# Designing a minibinder for archaeal fumarate hydratase

Target, an archaeal fumarate hydratase: MAVRLRTPLGEEDILTLRAGDVVHLSGTVYTARDSAHRKILELAGKGELPLDLEGAVIYHCGPVVRKGCGGYEVVSAGPTTSARMNRYLEGILPLGVRGIIGKGGMNPAPFKGRAVYFAFTGGAGSLAAKSIKKVREVLWLDELGTPEAVWVLEVEDFPLLVAIDANGSSLYGR

Starting binder: DDDEDDEDEEDEEDLILAAVLVKKLRETDSGDGELFRSIRELIKGFMDDLDEEYQEKFRRWLRQ

In silico complex, binder last:
Amino acid sequence: MAVRLRTPLGEEDILTLRAGDVVHLSGTVYTARDSAHRKILELAGKGELPLDLEGAVIYHCGPVVRKGCGGYEVVSAGPTTSARMNRYLEGILPLGVRGIIGKGGMNPAPFKGRAVYFAFTGGAGSLAAKSIKKVREVLWLDELGTPEAVWVLEVEDFPLLVAIDANGSSLYGR
Amino acid sequence: DDDEDDEDEEDEEDLILAAVLVKKLRETDSGDGELFRSIRELIKGFMDDLDEEYQEKFRRWLRQ
Repeated sequence: MAVRLRTPLGEEDILTLRAGDVVHLSGTVYTARDSAHRKILELAGKGELPLDLEGAVIYHCGPVVRKGCGGYEVVSAGPTTSARMNRYLEGILPLGVRGIIGKGGMNPAPFKGRAVYFAFTGGAGSLAAKSIKKVREVLWLDELGTPEAVWVLEVEDFPLLVAIDANGSSLYGR
Repeated sequence: DDDEDDEDEEDEEDLILAAVLVKKLRETDSGDGELFRSIRELIKGFMDDLDEEYQEKFRRWLRQ
């Protein structure tokens, strides 16, 4: 059976996951690339962050979106390379973030006891778009632009591979 | 150049993940159709993201 996860993720959720597990993730997911991470950390440092990131899942993604009559619609949502965001991990994870979705992997040490890295792929961008059911809101769109804004997405049964677990195991054993 | 080196590293990583998923697919009862389909879709996604050299490398690995 696939492991079913629902955001916000709890400590028990991440501590039971093992590298190699395939999960189906449902709930709220937040997109973030370089500029979004910098904005989050700036505002958190001032105590002014307008987001509750406890148990959150961040998706390293600059989605392609279209504005329609009923709001925004995600056209494509493939991941961006996670290694570029390694510099933000030590600031982000203490905010309560328990999941990160991306491609290419990240430094595994910050994840120990704290969070799980879910691998996804650009070749499955349409699979991601199918899992995204709604754009709930967008933060900092005018300031950061479409690919760098924080898109707050509702996903249902988003299939993901656990590539780095909270026990120190990583599939990226190069 | 630097971009070319990064692309090769990502392809190596995707190949590793695709191989893990193939092992998991072989261990998955086909009667669990939802999990089976999700694993197949993920494998296809990682494969489609590989350049041709790594796709051929993976296909050779599957045949062994």

All structures and binding effects here are computed rather than measured.

## Step 1

Q: Binder Glu10 hydrogen-bonds to target Thr81, Leu17 rests against target Leu161, Leu171 and Tyr172, Glu41 meets target Leu127, and Glu9 has no stable partner. If Glu9Ala + Glu10Leu + Leu17Asn + Glu41Gln were made, would binding suffer?

A: Yes, predicted binding falls sharply, so the starting design stays as the reference, the best so far. No reliable complex emerges. Leucine cannot make Glu10's side-chain hydrogen bond, but this step cannot single out a cause.

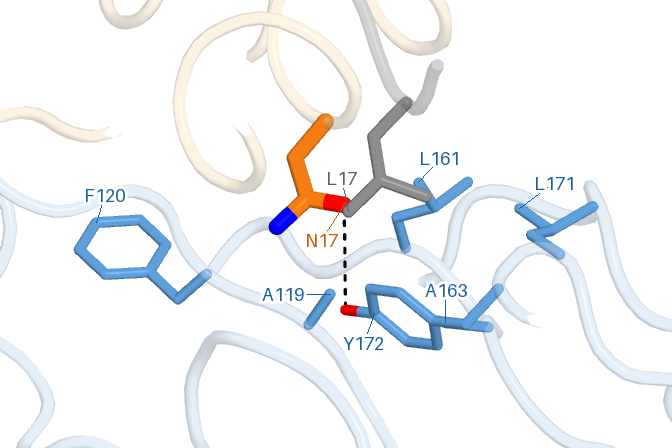
Leu17Asn near target Leu161, Leu171 and Tyr172, with the old side chain gray, the new one orange and target residues blue. In every panel, a dashed line is a polar contact in that particular model; the text follows the consensus of the predictions, so the two can differ.

## Step 2

Q: Binder Glu13 forms a salt bridge with target Arg174, Leu17 touches target Leu161, Leu171 and Tyr172, and Leu35 covers target Met1, Ala2 and Val22. How does Glu13Lys + Leu17Asp + Leu35Glu affect recognition?

A: Predicted recognition suffers badly, with no trustworthy placement. Charges on these greasy patches would be costly to bury, and lysine could repel target Arg174.

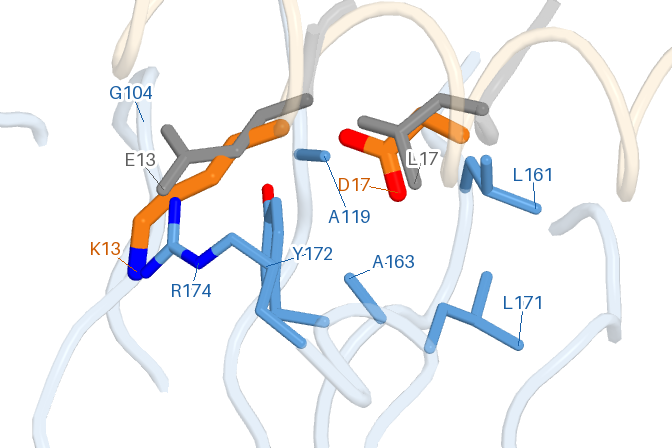
Leu17Asp + Glu13Lys, overlaid on the reference pose near target Leu161, Tyr172 and Arg174.

## Step 3

Q: Besides those Glu13 and Leu17 contacts, binder Leu21 touches target Leu161, and Asp32 hydrogen-bonds to target Met1's backbone. Explain what Glu13Phe + Leu17Lys + Leu21Met + Asp32Glu does to binding.

A: It greatly impairs modelled binding and leaves the pose uncertain. Placing a charged lysine among the target's leucines is one plausible cost.

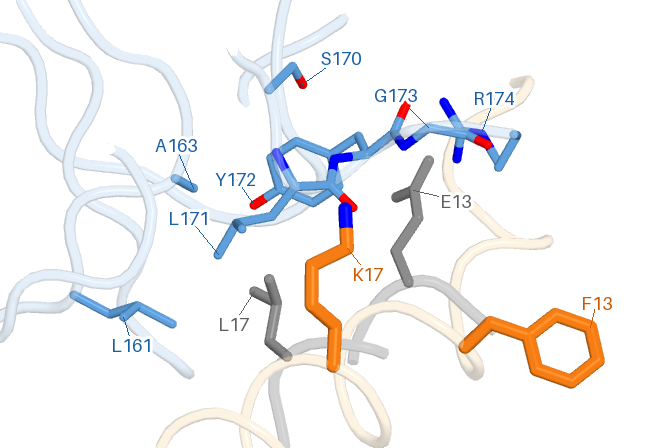
Leu17Lys + Glu13Phe, overlaid on the reference pose near target Leu161, Leu171 and Arg174.

## Step 4

Q: Binder Glu10 hydrogen-bonds to target Thr81, Glu34 and Ser38 both hydrogen-bond to target His24, and Glu34 pairs with target Arg4. Would Glu10Gln + Glu34Leu + Ser38Leu hurt binding?

A: Yes, the predicted loss is large. Gln10 moves to target Lys103, and both leucines lean on His24. The hydrogen bonds and salt bridge disappear, and nonpolar contact probably cannot repay them.

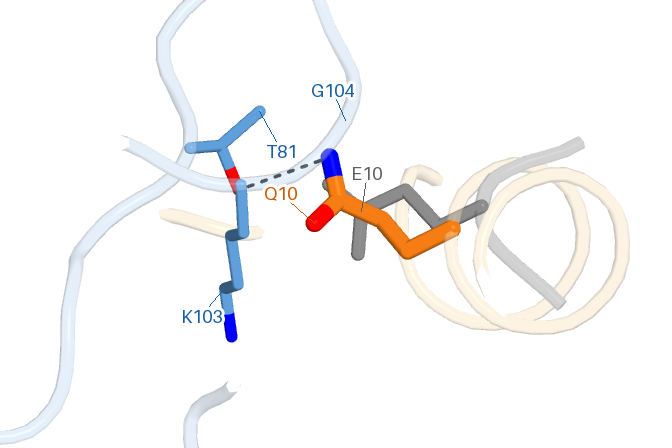
Glu10Gln beside target Thr81, Lys103 and Gly104.

## Step 5

Q: Binder Asp32 bonds to target Met1, Leu35 covers target Met1, Ala2 and Val22, Asp48 grazes target Gly123, and Asp49 hydrogen-bonds to target Thr121. What does Asp32Pro + Leu35Met + Asp48His + Asp49Gln mean for recognition?

A: Computed recognition is much poorer. Pro32 loses touch, Met35 trades Met1 for target His24, and His48 still only grazes. Gln49 lies on target Gly122 and Gly123 without the Thr121 bond. Several small losses may add up.

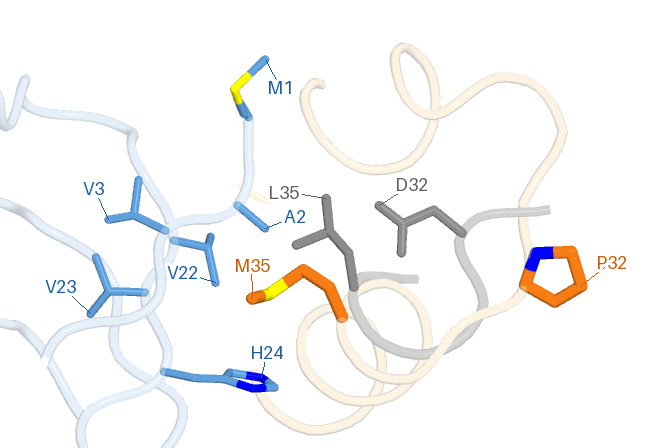
Leu35Met + Asp32Pro near target Met1, Ala2, Val22 and His24.

## Step 6

Q: Binder Asp2, Asp6, Glu12 and Leu50 have no lasting contact with the target. Explain what Asp2Leu + Asp6Glu + Glu12Arg + Leu50Met does to binding.

A: It enhances predicted binding, and this design becomes the reference. The new side chains make no lasting contact either. Elsewhere, binder Glu13 gains a hydrogen bond to target Gly105's backbone and Ile39 reaches target Val22, while Asp32 loses its Met1 bond.

These contacts do not clearly explain the gain. Less negative charge in the binder's very acidic opening stretch might steady its first helix.

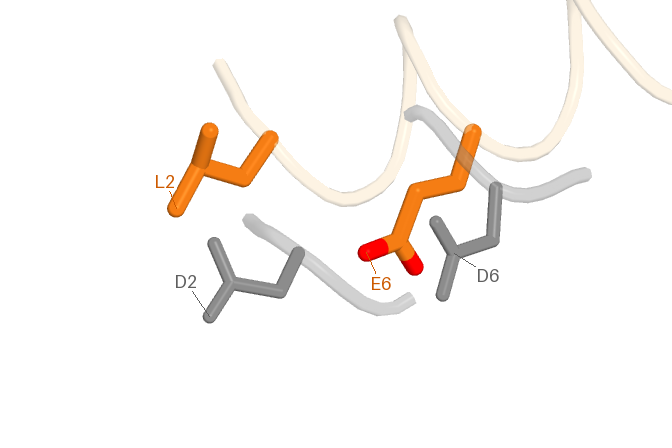
Asp6Glu + Asp2Leu, with no target residue near enough to draw.

## Step 7

Q: Binder Leu21 touches target Leu161, Ser38 hydrogen-bonds to target His24, Gly45's backbone bonds to target Thr121, and Asp48 skims target Gly123. With Leu21Ile + Ser38Glu + Gly45Asp + Asp48Val, would binding suffer?

A: Yes, severely in the prediction, which finds no convincing pose. Larger, charged residues at 38 and 45 may crowd places where the second helix runs close to the target.

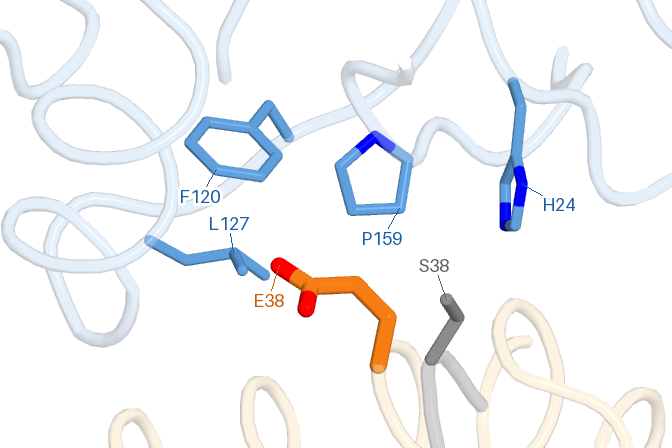
Ser38Glu, overlaid on the reference pose near target His24, Phe120 and Pro159.

## Step 8

Q: Binder Leu17 sits by target Leu161, Leu171 and Tyr172, Lys24 and Leu35 touch target Val22, and Ser38 bonds to target His24. Could you help me understand the effect of Leu17Pro + Lys24Gln + Leu35His + Ser38Ala?

A: Modelled recognition drops steeply, and the binder's position is unresolved. Proline tends to break helices, and alanine lacks the hydroxyl for His24, so either could contribute.

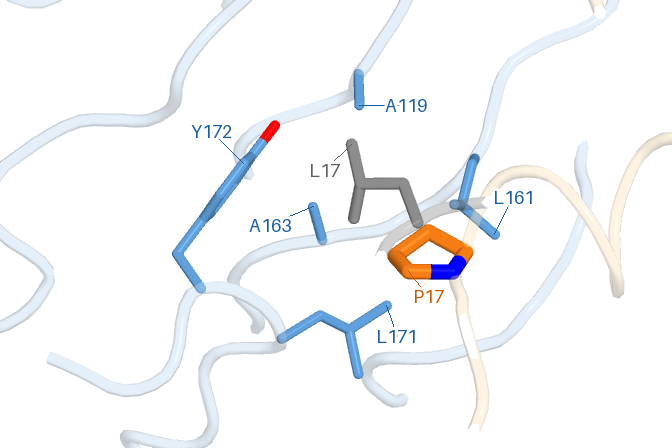
Leu17Pro near target Leu161, Leu171 and Tyr172.

## Step 9

Q: Binder Glu9 is free of the target, Leu35 covers target Met1, Ala2 and Val22, and Ser38 and Asp49 bond to target His24 and Thr121 respectively. Explain what Glu9Val + Leu35Phe + Ser38Gly + Asp49Glu does.

A: It strongly impairs predicted binding, and no dependable pose remains. Phenylalanine may fit Leu35's spot poorly, while glycine removes a hydroxyl and can loosen a helix.

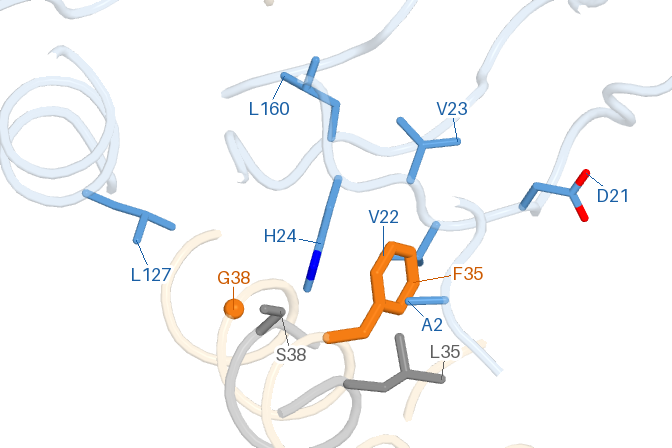
Leu35Phe + Ser38Gly, overlaid on the reference pose near target Ala2, Val22 and His24.

## Step 10

Q: Binder Glu10 now just brushes target Thr81, Glu13 bonds to target Gly105 and touches Tyr172, and Gly45 bonds to target Thr121. If Glu10Thr + Glu13Arg + Gly45Lys were made, would binding suffer?

A: Yes, computed binding is far weaker. Thr10 makes only glancing contact, and Arg13 bonds to target Gly104's backbone. Lys45 lies against target Ala124 and Leu127 but loses the Thr121 bond. New hydrogen bonds from binder Asp32 and Asp49 do not compensate, perhaps because the close approach at 45 matters more.

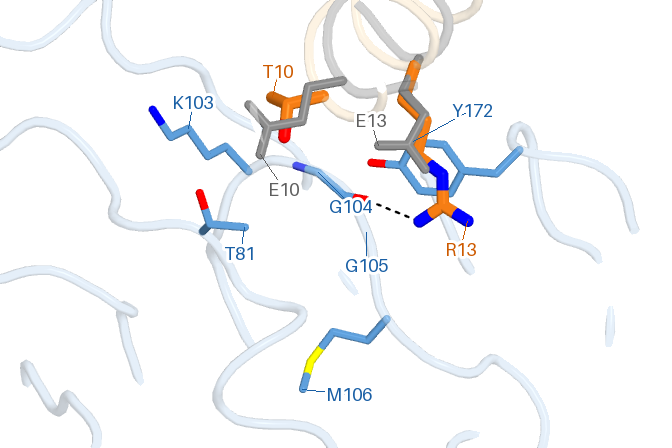
Glu13Arg + Glu10Thr near target Thr81, Gly104 and Tyr172.

## Step 11

Q: Binder Glu13 and Leu17 touch target Tyr172, Ile16 grazes target Leu171, and Leu35 covers target Met1, Ala2 and Val22. How does Glu13Tyr + Ile16Phe + Leu17Tyr + Leu35Val affect recognition?

A: Recognition is predicted to suffer greatly. Phe16 gains contact with Leu171 and Tyr172, but Tyr13 loses the bond to target Gly105, and Tyr17 turns toward target Ala119, Phe120 and Thr121. The shorter Val35 misses Val22. The added rings seem to rearrange the fit without improving it.

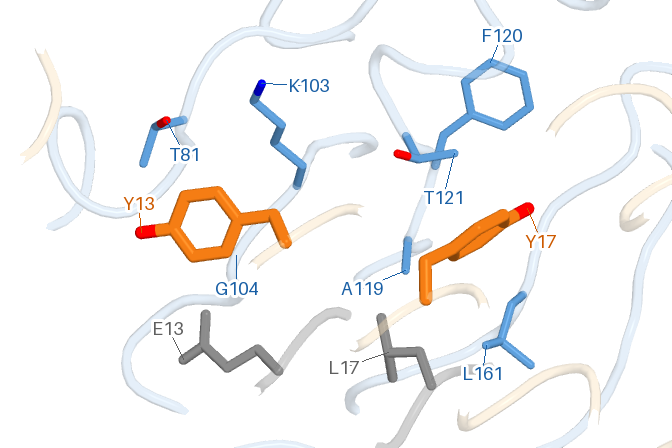
Leu17Tyr + Glu13Tyr near target Gly104, Ala119, Phe120 and Leu161.

## Step 12

Q: Binder Leu42 and Phe46 share target Phe120, Leu35 touches target Val22, and Asp49 bonds to target Thr121. Explain what Leu35Val + Leu42Val + Phe46Arg + Asp49Glu does to binding.

A: Expected binding is badly impaired, with no credible complex. Shortening the leucines and swapping an aromatic ring for a charge probably strips the second helix of its hydrophobic grip.

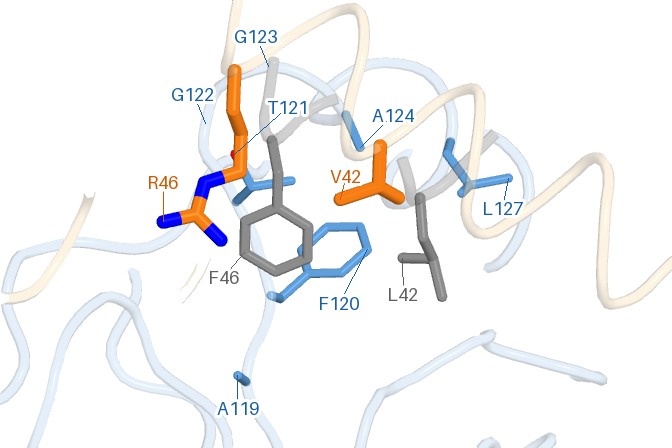
Leu42Val + Phe46Arg, overlaid on the reference pose near target Ala119, Phe120 and Thr121.

## Step 13

Q: Binder Lys24 touches target Val22, Gly45 bonds to target Thr121, and Asp32 and Asp48 skim target Met1 and Gly123 respectively. Would Lys24Gln + Asp32Asn + Gly45Ala + Asp48Ala hurt binding?

A: Yes, by a wide predicted margin. Gln24 exchanges Val22 for a hydrogen bond to target Gly20's backbone, Asn32 disengages, and Ala48 remains marginal. Ala45 touches target Ala124 but lacks the Thr121 bond, suggesting that even a methyl group may be too much here.

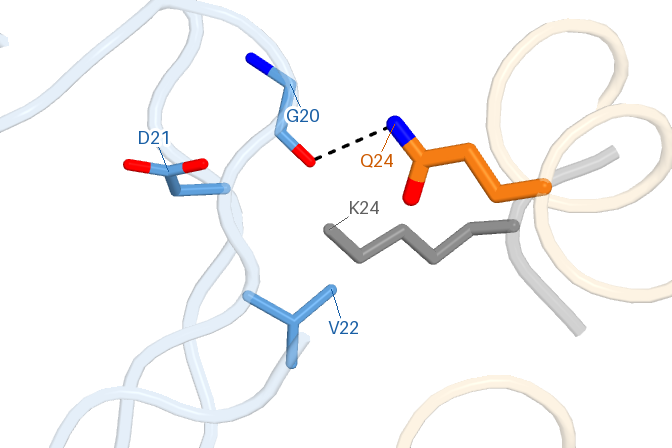
Lys24Gln beside target Gly20, Asp21 and Val22.

## Step 14

Q: Binder Glu13 bonds to target Gly105, Leu17 rests on target Leu161, Leu171 and Tyr172, and Ala19 has no regular partner. What is the effect of Glu13Thr + Leu17Asn + Ala19Gln on recognition?

A: Predicted recognition improves, making this the new reference. Thr13 sits against target Gly104 and Tyr172, Asn17 keeps Leu161 and hydrogen-bonds to Tyr172, and Gln19 stays free. Binder Arg12 now bonds to Tyr172's backbone, while Ile16 settles onto Leu171 and Tyr172.

Compact, neutral side chains may let the helix nestle around Tyr172, though no single change can take the credit. Leu17Asn also appears in step 1, so its value may depend on the accompanying changes.

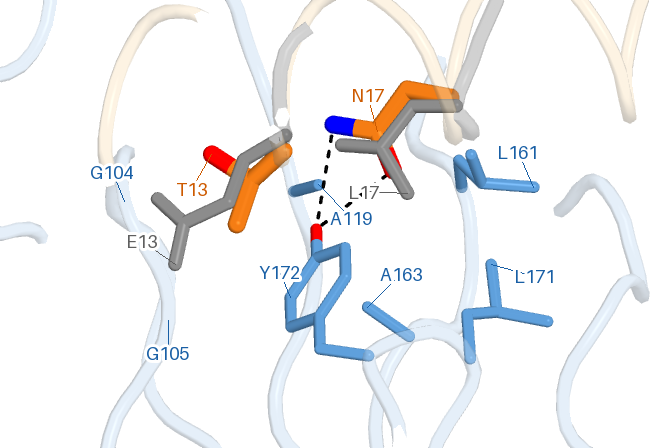
Leu17Asn + Glu13Thr near target Gly104, Leu161 and Tyr172.

## Step 15

Q: Binder Glu9 brushes target Gly104, Glu41 meets target Leu127, and Asp48 now has no stable partner. Explain what Glu9Ala + Glu41Gln + Asp48Arg does to binding.

A: It leaves predicted binding about unchanged, and the reference stays. Ala9 loses contact, Gln41 keeps Leu127, Arg48 reaches target Gly123, and binder Arg12 loses its Tyr172 bond. These positions look tolerant. That casts suspicion on Glu10Leu in step 1, although the surrounding sequence differs.

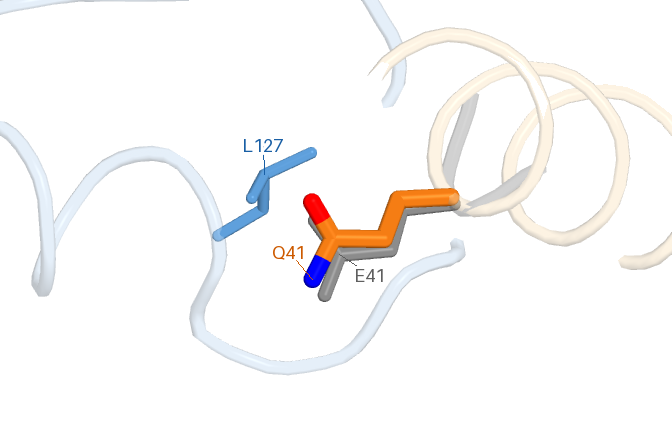
Glu41Gln beside target Leu127.

## Step 16

Q: Binder Glu10 bonds to target Thr81, Glu34 pairs with target Arg4, and the backbones of Gly45 and Phe46 bond to target Thr121. If Glu10Leu + Glu34Gln + Gly45Leu + Phe46Tyr were made, would binding suffer?

A: Yes, modelled binding is much weaker and the pose shifts. Leu10 moves to target Gly122, Gln34 to Met1 and Leu45 to Pro159, while Tyr46 bonds to the backbones of target Ala119 and Pro159. Lost polar anchors and bulk at 45 probably displace the binder.

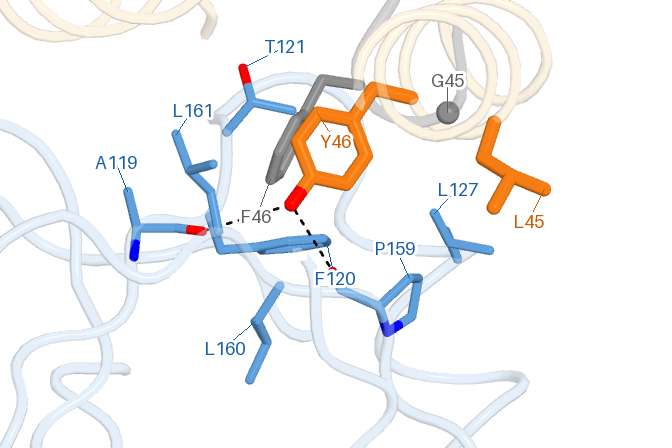
Phe46Tyr + Gly45Leu near target Ala119, Thr121 and Pro159, with the old binder overlaid on the new pose.

## Step 17

Q: Binder Leu2 now touches target Thr81, Leu35 covers target Met1, Ala2 and Val22, and Leu42 and Phe46 lie against target Phe120. How does Leu2Phe + Leu35Tyr + Leu42Glu + Phe46Arg affect recognition?

A: Computed recognition deteriorates sharply, without a reliable pose. Burying charges against Phe120 is a likely penalty, in keeping with step 12.

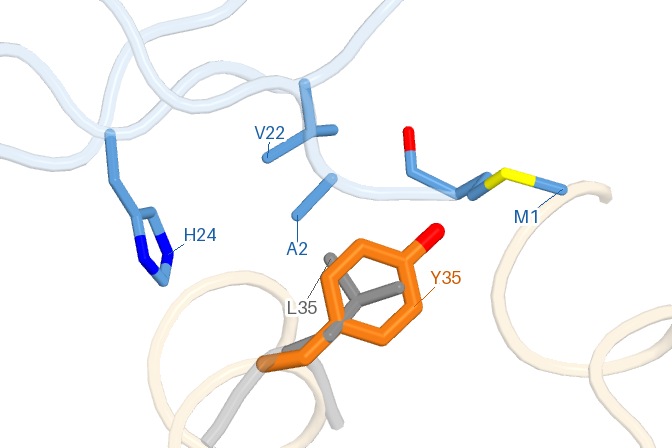
Leu35Tyr, overlaid on the reference pose near target Met1, Ala2, Val22 and His24.

## What the predictions favor

The best design comes from step 14 and carries Asp2Leu + Asp6Glu + Glu12Arg + Glu13Thr + Leu17Asn + Ala19Gln + Leu50Met. Its predicted binding is far better than the starting design's, with a confidently modelled interface.

Final binder: DLDEDEEDEEDRTDLINAQVLVKKLRETDSGDGELFRSIRELIKGFMDDMDEEYQEKFRRWLRQ

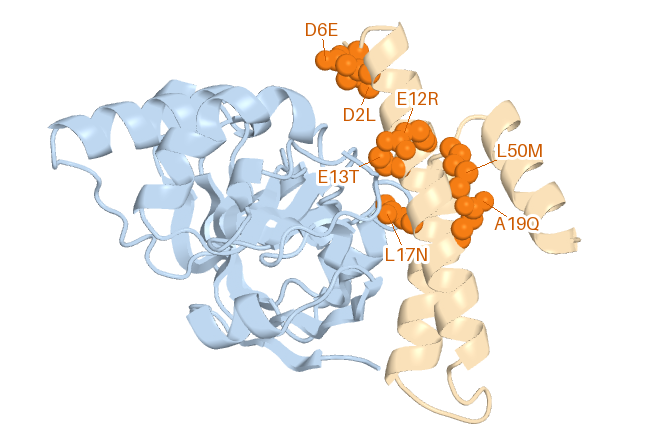
The final complex, with the target pale blue, the binder pale orange and side chains that differ from the start as orange spheres.

On the binder's first helix, the predictions favor compact, neutral Thr13 and Asn17 beside target Tyr172, with hydrophobic Ile16, Val20 and Leu21 covering target Leu171 and Leu161. Polar partners flank this patch: binder Glu6 pairs with target Arg84, Glu10 bonds to target Thr81, and Arg12 reaches Tyr172's backbone.

On the second helix, they favor Leu35 over target Met1, Ala2 and Val22, and hydrophobic Leu42 and Phe46 against target Phe120. Acidic Glu34 suits target Arg4, small polar Ser38 suits target His24, and Gly45 allows a close backbone approach to target Thr121. Binder positions 9, 41 and 48 appear more forgiving.

The predictions disfavor charges at binder positions 17, 35, 42 and 46, proline or a bulky ring at 17, any tested replacement of Gly45, and loss of the polar groups facing target Arg4 and His24. Because changes always come in groups, each preference remains an inference.